# Designing a minibinder for a phosphohistidine phosphatase

The surface this binder covers, on a phosphohistidine phosphatase from a Rhodospirillaceae bacterium, is made mostly of helices and loops, with nonpolar side chains lying among polar and charged ones. The binder is a helical protein of 77 residues. All structures and binding effects described here are computed predictions, and none has been measured.

Target sequence: MPTLYLLRHGDANAGTPEQGDLGRTLNARGSEEATLIGRYLAQIPGDLDLVLCSAAQRTQQTWTLIAACLANPPQAQIERDLYLCSAAGLDKRIRELPEDAENVMIIAHNPGLHEAAMYYADVSDGPIMRRLYSEFPSAALVAFQFNQAWPGVRGRTGQPKLFVTPKDLAQ

Starting binder: MELAEVLAQFREAAERFPDDPEARRLIEENVDFYAEWYASAPSPERREMILGFVENQLRLLQEIVAKGPDSWGEFFN

This is the structural model for those sequences.
Amino acid sequence: MPTLYLLRHGDANAGTPEQGDLGRTLNARGSEEATLIGRYLAQIPGDLDLVLCSAAQRTQQTWTLIAACLANPPQAQIERDLYLCSAAGLDKRIRELPEDAENVMIIAHNPGLHEAAMYYADVSDGPIMRRLYSEFPSAALVAFQFNQAWPGVRGRTGQPKLFVTPKDLAQ
Amino acid sequence: MELAEVLAQFREAAERFPDDPEARRLIEENVDFYAEWYASAPSPERREMILGFVENQLRLLQEIVAKGPDSWGEFFN
Repeated sequence: MPTLYLLRHGDANAGTPEQGDLGRTLNARGSEEATLIGRYLAQIPGDLDLVLCSAAQRTQQTWTLIAACLANPPQAQIERDLYLCSAAGLDKRIRELPEDAENVMIIAHNPGLHEAAMYYADVSDGPIMRRLYSEFPSAALVAFQFNQAWPGVRGRTGQPKLFVTPKDLAQ
Repeated sequence: MELAEVLAQFREAAERFPDDPEARRLIEENVDFYAEWYASAPSPERREMILGFVENQLRLLQEIVAKGPDSWGEFFN
């Protein structure tokens, strides 16, 4: 059954004019956040089959730190269209995922990522749904399992499996 | 506010980016998504929650617009 992980990049510096928004890097907090998520993911059974990152430096750095915690990380695919992607754009991209990729992670940005997460889980009454309506902070991670192959994924069809933030994992 | 008014203010904020057709397109896609999401909501309670979320996103966009065009990337963080 397809499993989708949606991850917001870690906290980032404001950047400089030379860097631009695309070149903004993780700050110290964001690096710690990514490492906490990476250590958490190392405890979850099953390898990621596919990882997509937006072209932003901060999403790529988030993945680099996560991958360092994993035994068999895939090489992330860097996709320019995920940079500044809307929820509608994410939904379209998700329906185009290869059918042989079962465990997929997308690392991207708000508001599109947060909106897509709420869109997939909109009918759930559980504690995950209540948290999603409250926040999707830097390095927040949510996972949905679907009964459909990727082309059949639709709003309100995702079963929420987890929602964790760096705050949950810090101690 | 009513959803139609909130969405109109999103479009108004988008017009503050005259030299960035990609930013304007992305905002318009969000407006269309919000309208469909709200209309398809399974209950009045879910519609109210969606409206509250969309109002908060409008506030954030307006703050970024007030900072100036160099702040556009902050909306997509």

Each mutant is built on and compared with the working design, the best binder so far. Edits are always made to the binder.

## 1. F33→M

What happens when methionine replaces this phenylalanine in helix 2?

The modelled interaction gets weaker, so F33 stays. The ring rests against target A87 and Y119, whereas methionine touches A87 and E115. Losing the aromatic contact with Y119 is a likely cause.

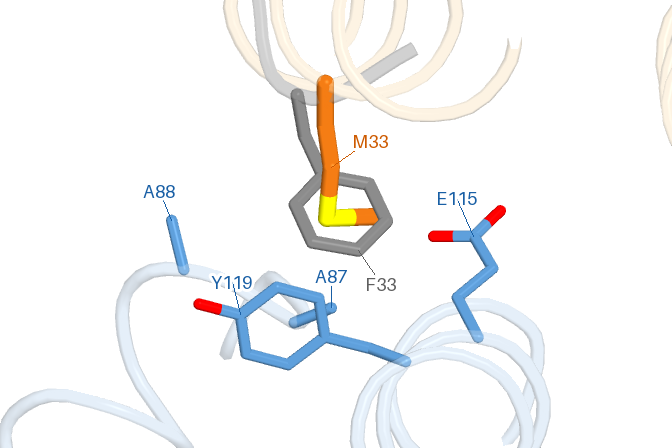
F33→M beside target A87, A88, E115 and Y119, with the old side chain gray, the new one orange and target residues blue. Here and below, any dashes link polar atoms that lie close in one sampled model; the text counts only contacts that most of the models share.

## 2. L26→A/E29→R/R46→A

How does the binder fare with two edits in helix 2 and one in helix 3?

The set is expected to hurt greatly and is dropped. Originally, binder L26 lies against target L84, E29 hydrogen-bonds to target S86, and R46 forms a salt bridge with target D125. The mutant cannot be placed reliably on the target, so its contacts are unknown, and no single edit can be blamed.

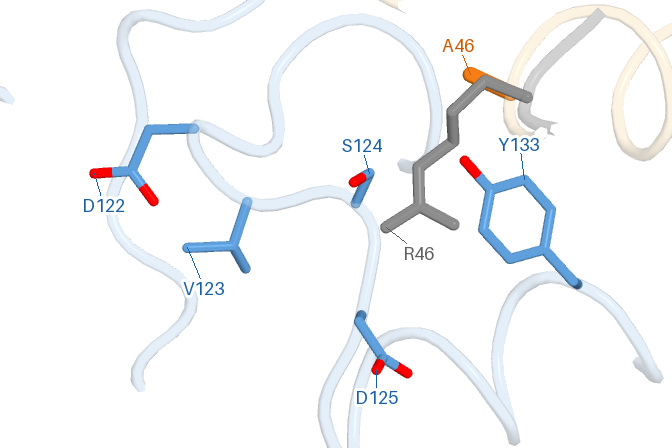
R46→A with target D122, V123, S124, D125 and Y133.

## 3. Q57→K/W72→V

What comes of lysine in helix 3 together with valine in helix 4?

The modelled interaction weakens, and neither edit is kept. Binder Q57 only grazes target P111 and E115, while lysine settles against P111. Valine loses the tryptophan's faint contact with target L84, and binder R46 gains a hydrogen bond to target Y133. These small shifts do not explain the decline.

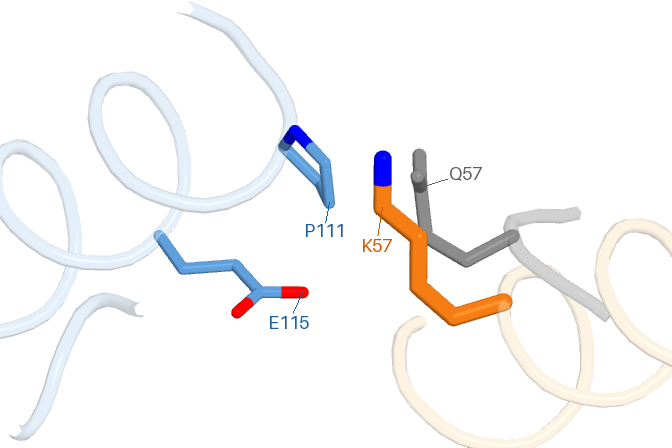
Q57→K with target P111 and E115.

## 4. M49→Y/Q57→R

Do two larger side chains in helix 3 make a difference?

Predicted binding is about the same, so the starting binder remains the working design. Tyrosine keeps methionine's contact with target Y133, hydrogen-bonds to its backbone and reaches target M118. Arginine leans on target P111, and binder E36 engages target Y119. These gains may be offset as binder L26 leaves target L84 and binder S40 loses its backbone hydrogen bond to target R156.

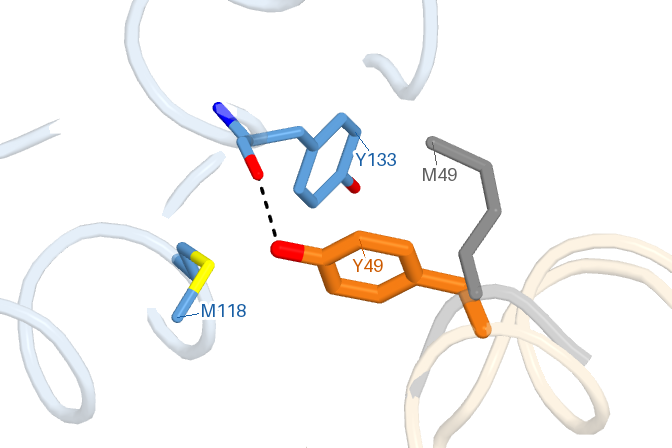
M49→Y with target M118 and Y133.

## 5. L26→R/G52→A/G73→L

What if arginine enters helix 2 while glycines in helices 3 and 4 become alanine and leucine?

The modelled interaction gets stronger, and this mutant becomes the working design. Arginine preserves the contact with target L84 and adds a hydrogen bond to the backbone of target Y83. Binder L73 rests on target D21, which glycine hardly reached. Binder A52 makes no lasting contact here, though replacing glycines may steady the helices. The credit cannot be divided among the edits.

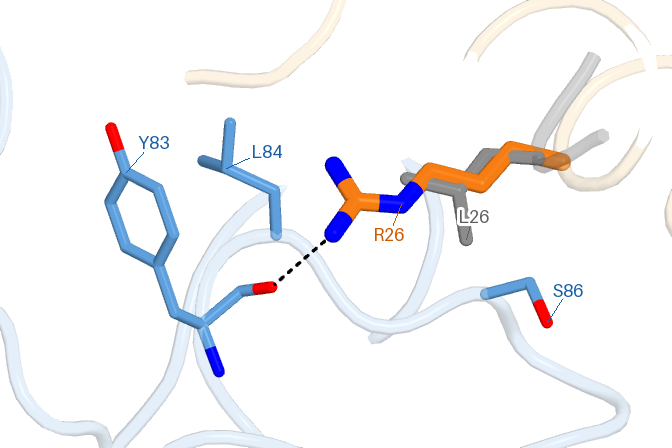
L26→R with target Y83, L84 and S86.

## 6. R46→D

What does reversing this charge in helix 3 do?

It is expected to help greatly and is carried forward. Arginine touches target D122 and pairs with target D125, whereas aspartate forms a salt bridge with target R156. An acid probably suits this spot because it complements R156, which an arginine would tend to repel.

Other contacts shift too. Binder M49 meets target M118, F53 meets target Y133, and N77 hydrogen-bonds to target H9. Hydrogen bonds from binder R26 to target Y83 and from binder S40 to target R156 disappear.

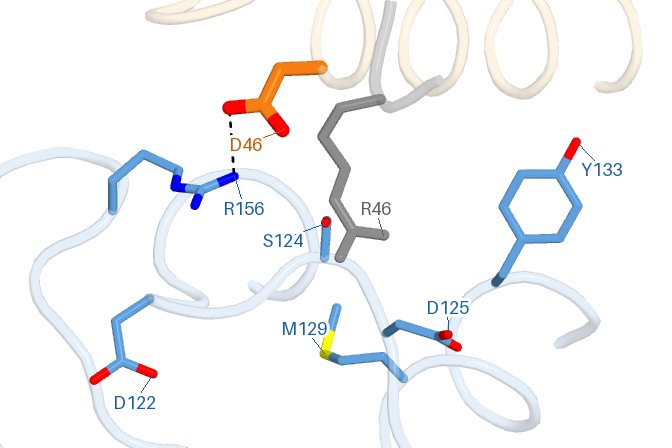
R46→D with target D122, S124, D125, M129, Y133 and R156.

## 7. F53→D

How does an aspartate fare further along helix 3?

The modelled interaction gets much weaker, and F53 is retained. Its ring nestles among target H114, E115, M118 and Y133. Aspartate gives up that packing and puts a negative charge near E115, and both effects probably contribute.

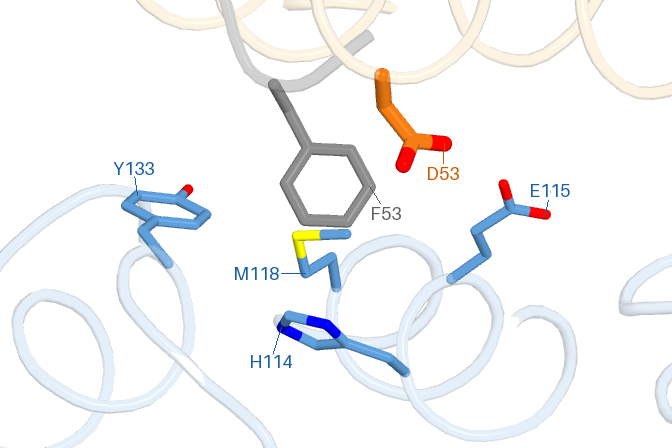
F53→D with target H114, E115, M118 and Y133.

## 8. Y38→H/N56→L

What follows from histidine in helix 2 and leucine in helix 3?

The modelled interaction is essentially unchanged, and the working design stands. Neither side chain at binder position 38 keeps in touch with the target. Leucine lies against target Y133, which asparagine only brushes, but the pair brings no evident benefit.

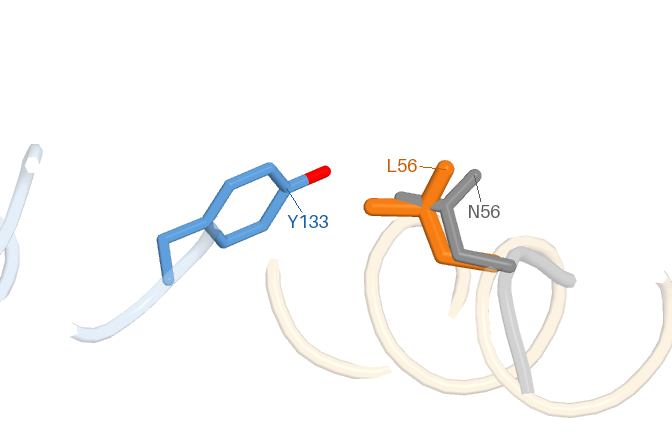
N56→L with target Y133.

## 9. L73→W

What is the effect of tryptophan at this position in helix 4?

The edit is expected to hurt badly, so leucine stays. Both side chains touch target D21, but binder N30 loses its hydrogen bond to target E115, and N77 loses those to target H9 and R58. New contacts form with target Y83, S124 and R156. The bulky ring may shift the binder into a poorer overall fit.

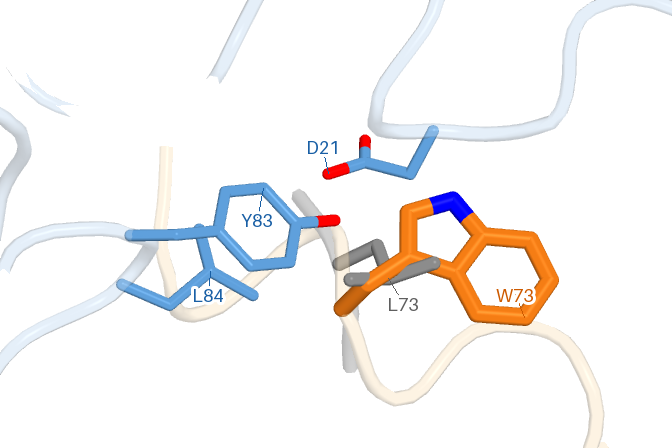
L73→W with target D21, Y83 and L84.

## 10. R26→H/Y34→R

How do histidine and arginine perform at these helix 2 positions?

Together they weaken the modelled interaction and are discarded. Histidine hydrogen-bonds to the backbone of target L84, as R26 did, and also engages target C85, S86 and P111. Binder R34 replaces tyrosine's hydrogen bond to target E115 with a salt bridge. Further contacts appear elsewhere, but binder F33 leaves E115 and N77 again loses target H9 and R58. Those losses may outweigh the gains.

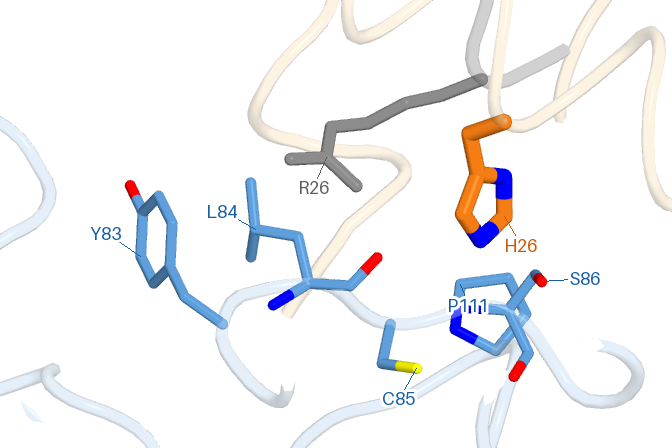
R26→H with target Y83, L84, C85, S86 and P111.

## 11. R26→T/E29→Q/F76→Y

What happens when two helix 2 edits accompany a tyrosine in the C-terminal loop?

The modelled interaction becomes far weaker, and none is kept. Threonine loses arginine's hydrogen bond to the target L84 backbone and scarcely reaches that residue. Glutamine gains a hydrogen bond to target S86, while tyrosine sits against target L84 and P111 as phenylalanine does. Placing a hydroxyl by these nonpolar residues could be costly, but the contacts do not settle the cause.

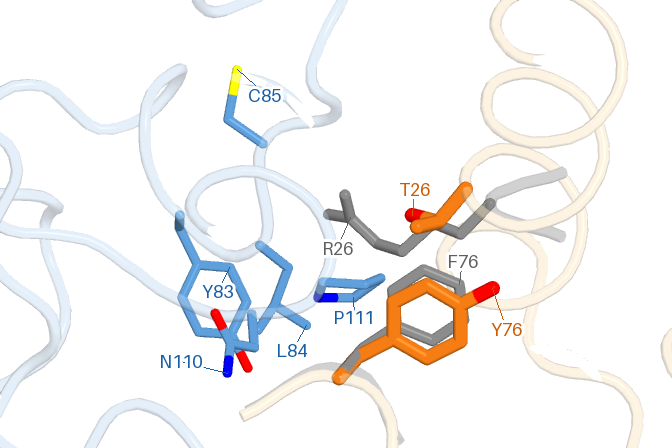
F76→Y and R26→T with target Y83, L84, C85, N110 and P111.

## 12. F53→I

How does a branched nonpolar side chain compare with the ring in helix 3?

Isoleucine is expected to hurt severely, so F53 stays. It still touches target M118 and Y133 but misses H114 and E115. Despite some gains elsewhere, binder N30 and F33 also lose target E115, and binder M49 loses M118. Taken with the aspartate mutant, this suggests that the site needs the ring's size and shape as well as its nonpolar character.

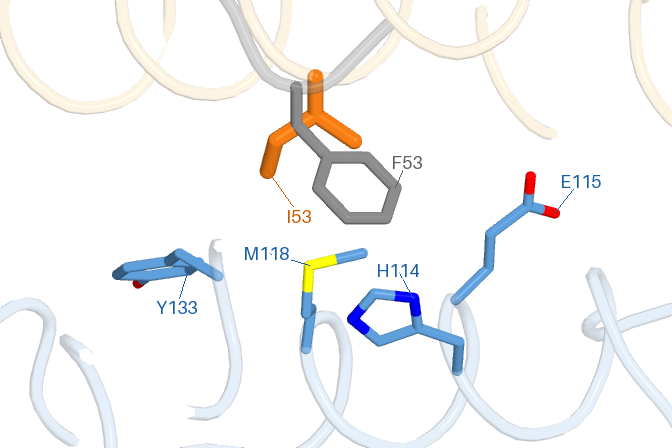
F53→I with target H114, E115, M118 and Y133.

## 13. D20→Q/N30→Q

What do glutamines in a loop and in helix 2 bring?

The modelled interaction strengthens, and both join the working design. Binder position 20 has no persistent target contact before or after. Binder Q30 hydrogen-bonds to target E115 just as asparagine does, while binder F33 loses touch with E115. The contacts do not explain the gain, although longer reach or reduced negative charge might contribute.

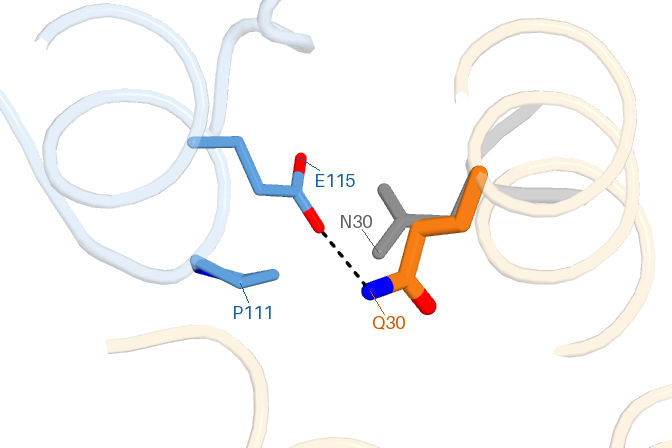
N30→Q with target P111 and E115.

## 14. R26→G/D46→E

What if helix 2 loses a side chain while the acid in helix 3 grows longer?

Predicted binding holds about level, and the edits are not adopted. Glycine gives up arginine's contacts with target L84, while glutamate preserves the salt bridge to target R156. Either binder R26 matters little or glutamate compensates for its loss.

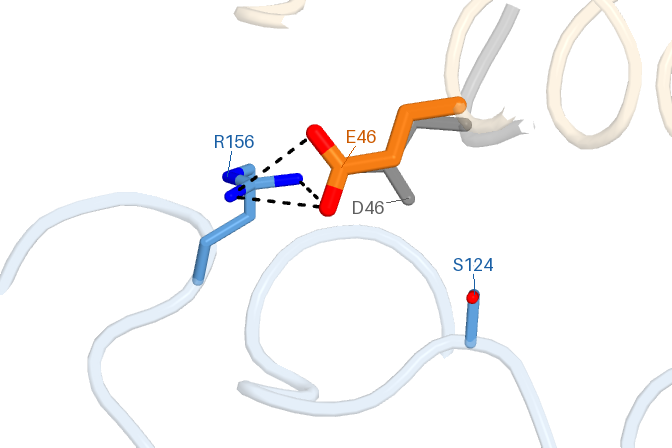
D46→E with target S124 and R156.

## 15. P42→Y/M49→Q

How does the binder respond to tyrosine in a loop and glutamine in helix 3?

The pair is expected neither to help nor to hurt, and is left out. Tyrosine rests against target R156, as proline does. Glutamine exchanges methionine's contact with target M118 for contact with target S124, including a hydrogen bond to its backbone, in what may be an even trade.

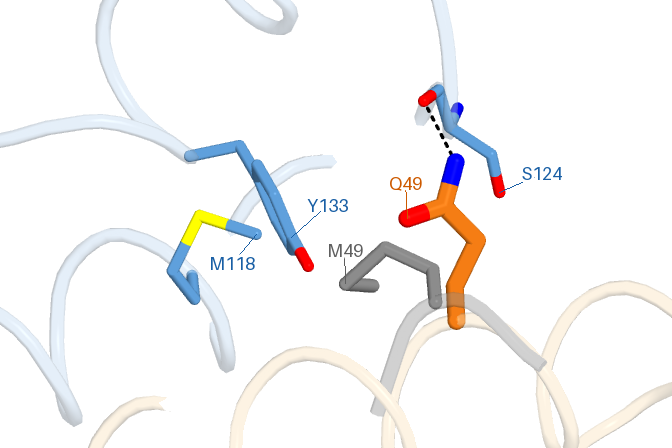
M49→Q with target M118, S124 and Y133.

## The resulting design

The best design overall is mutant 13, which carries D20→Q/L26→R/N30→Q/R46→D/G52→A/G73→L. Its modelled interaction is far stronger than the starting binder's, and its interface is predicted with confidence.

Final binder: MELAEVLAQFREAAERFPDQPEARRRIEEQVDFYAEWYASAPSPEDREMILAFVENQLRLLQEIVAKGPDSWLEFFN

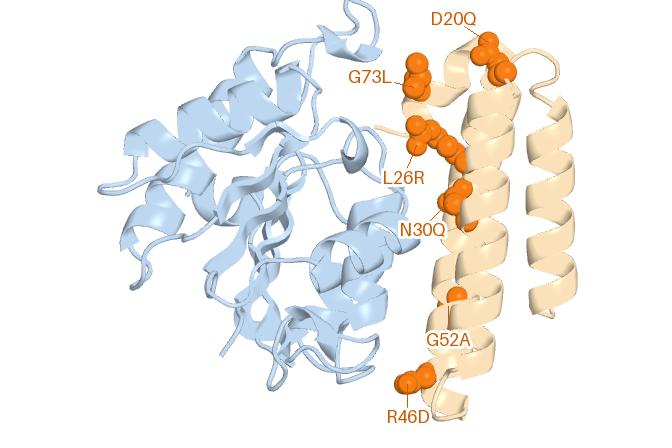
The final complex, with the target pale blue, the binder pale orange and side chains that differ from the start as orange spheres.

## What this target wants from a binder

The predictions favor aromatic rings against the target's helices: binder F53 among target H114, E115, M118 and Y133, and binder F33 against target A87, A88 and Y119. They also favor an acid at binder position 46, paired with target R156, and leucine over tryptophan at position 73.

In the final model, binder Q30 and Y34 hydrogen-bond to target E115, W37 covers target M118 and Y119, and F75 and F76 together cover target P111 and L84. Binder N77 hydrogen-bonds to target R8, H9, R24, R58 and N110. The individual contributions of these binder residues are untested, while positions 38, 42, 49 and 56 appear tolerant in the combinations tried.

The predictions argue against replacing the rings at 33 and 53, especially with an acid beside target E115, and suggest caution with edits that disturb the hydrogen bonds of binder N77, even when they add contacts elsewhere.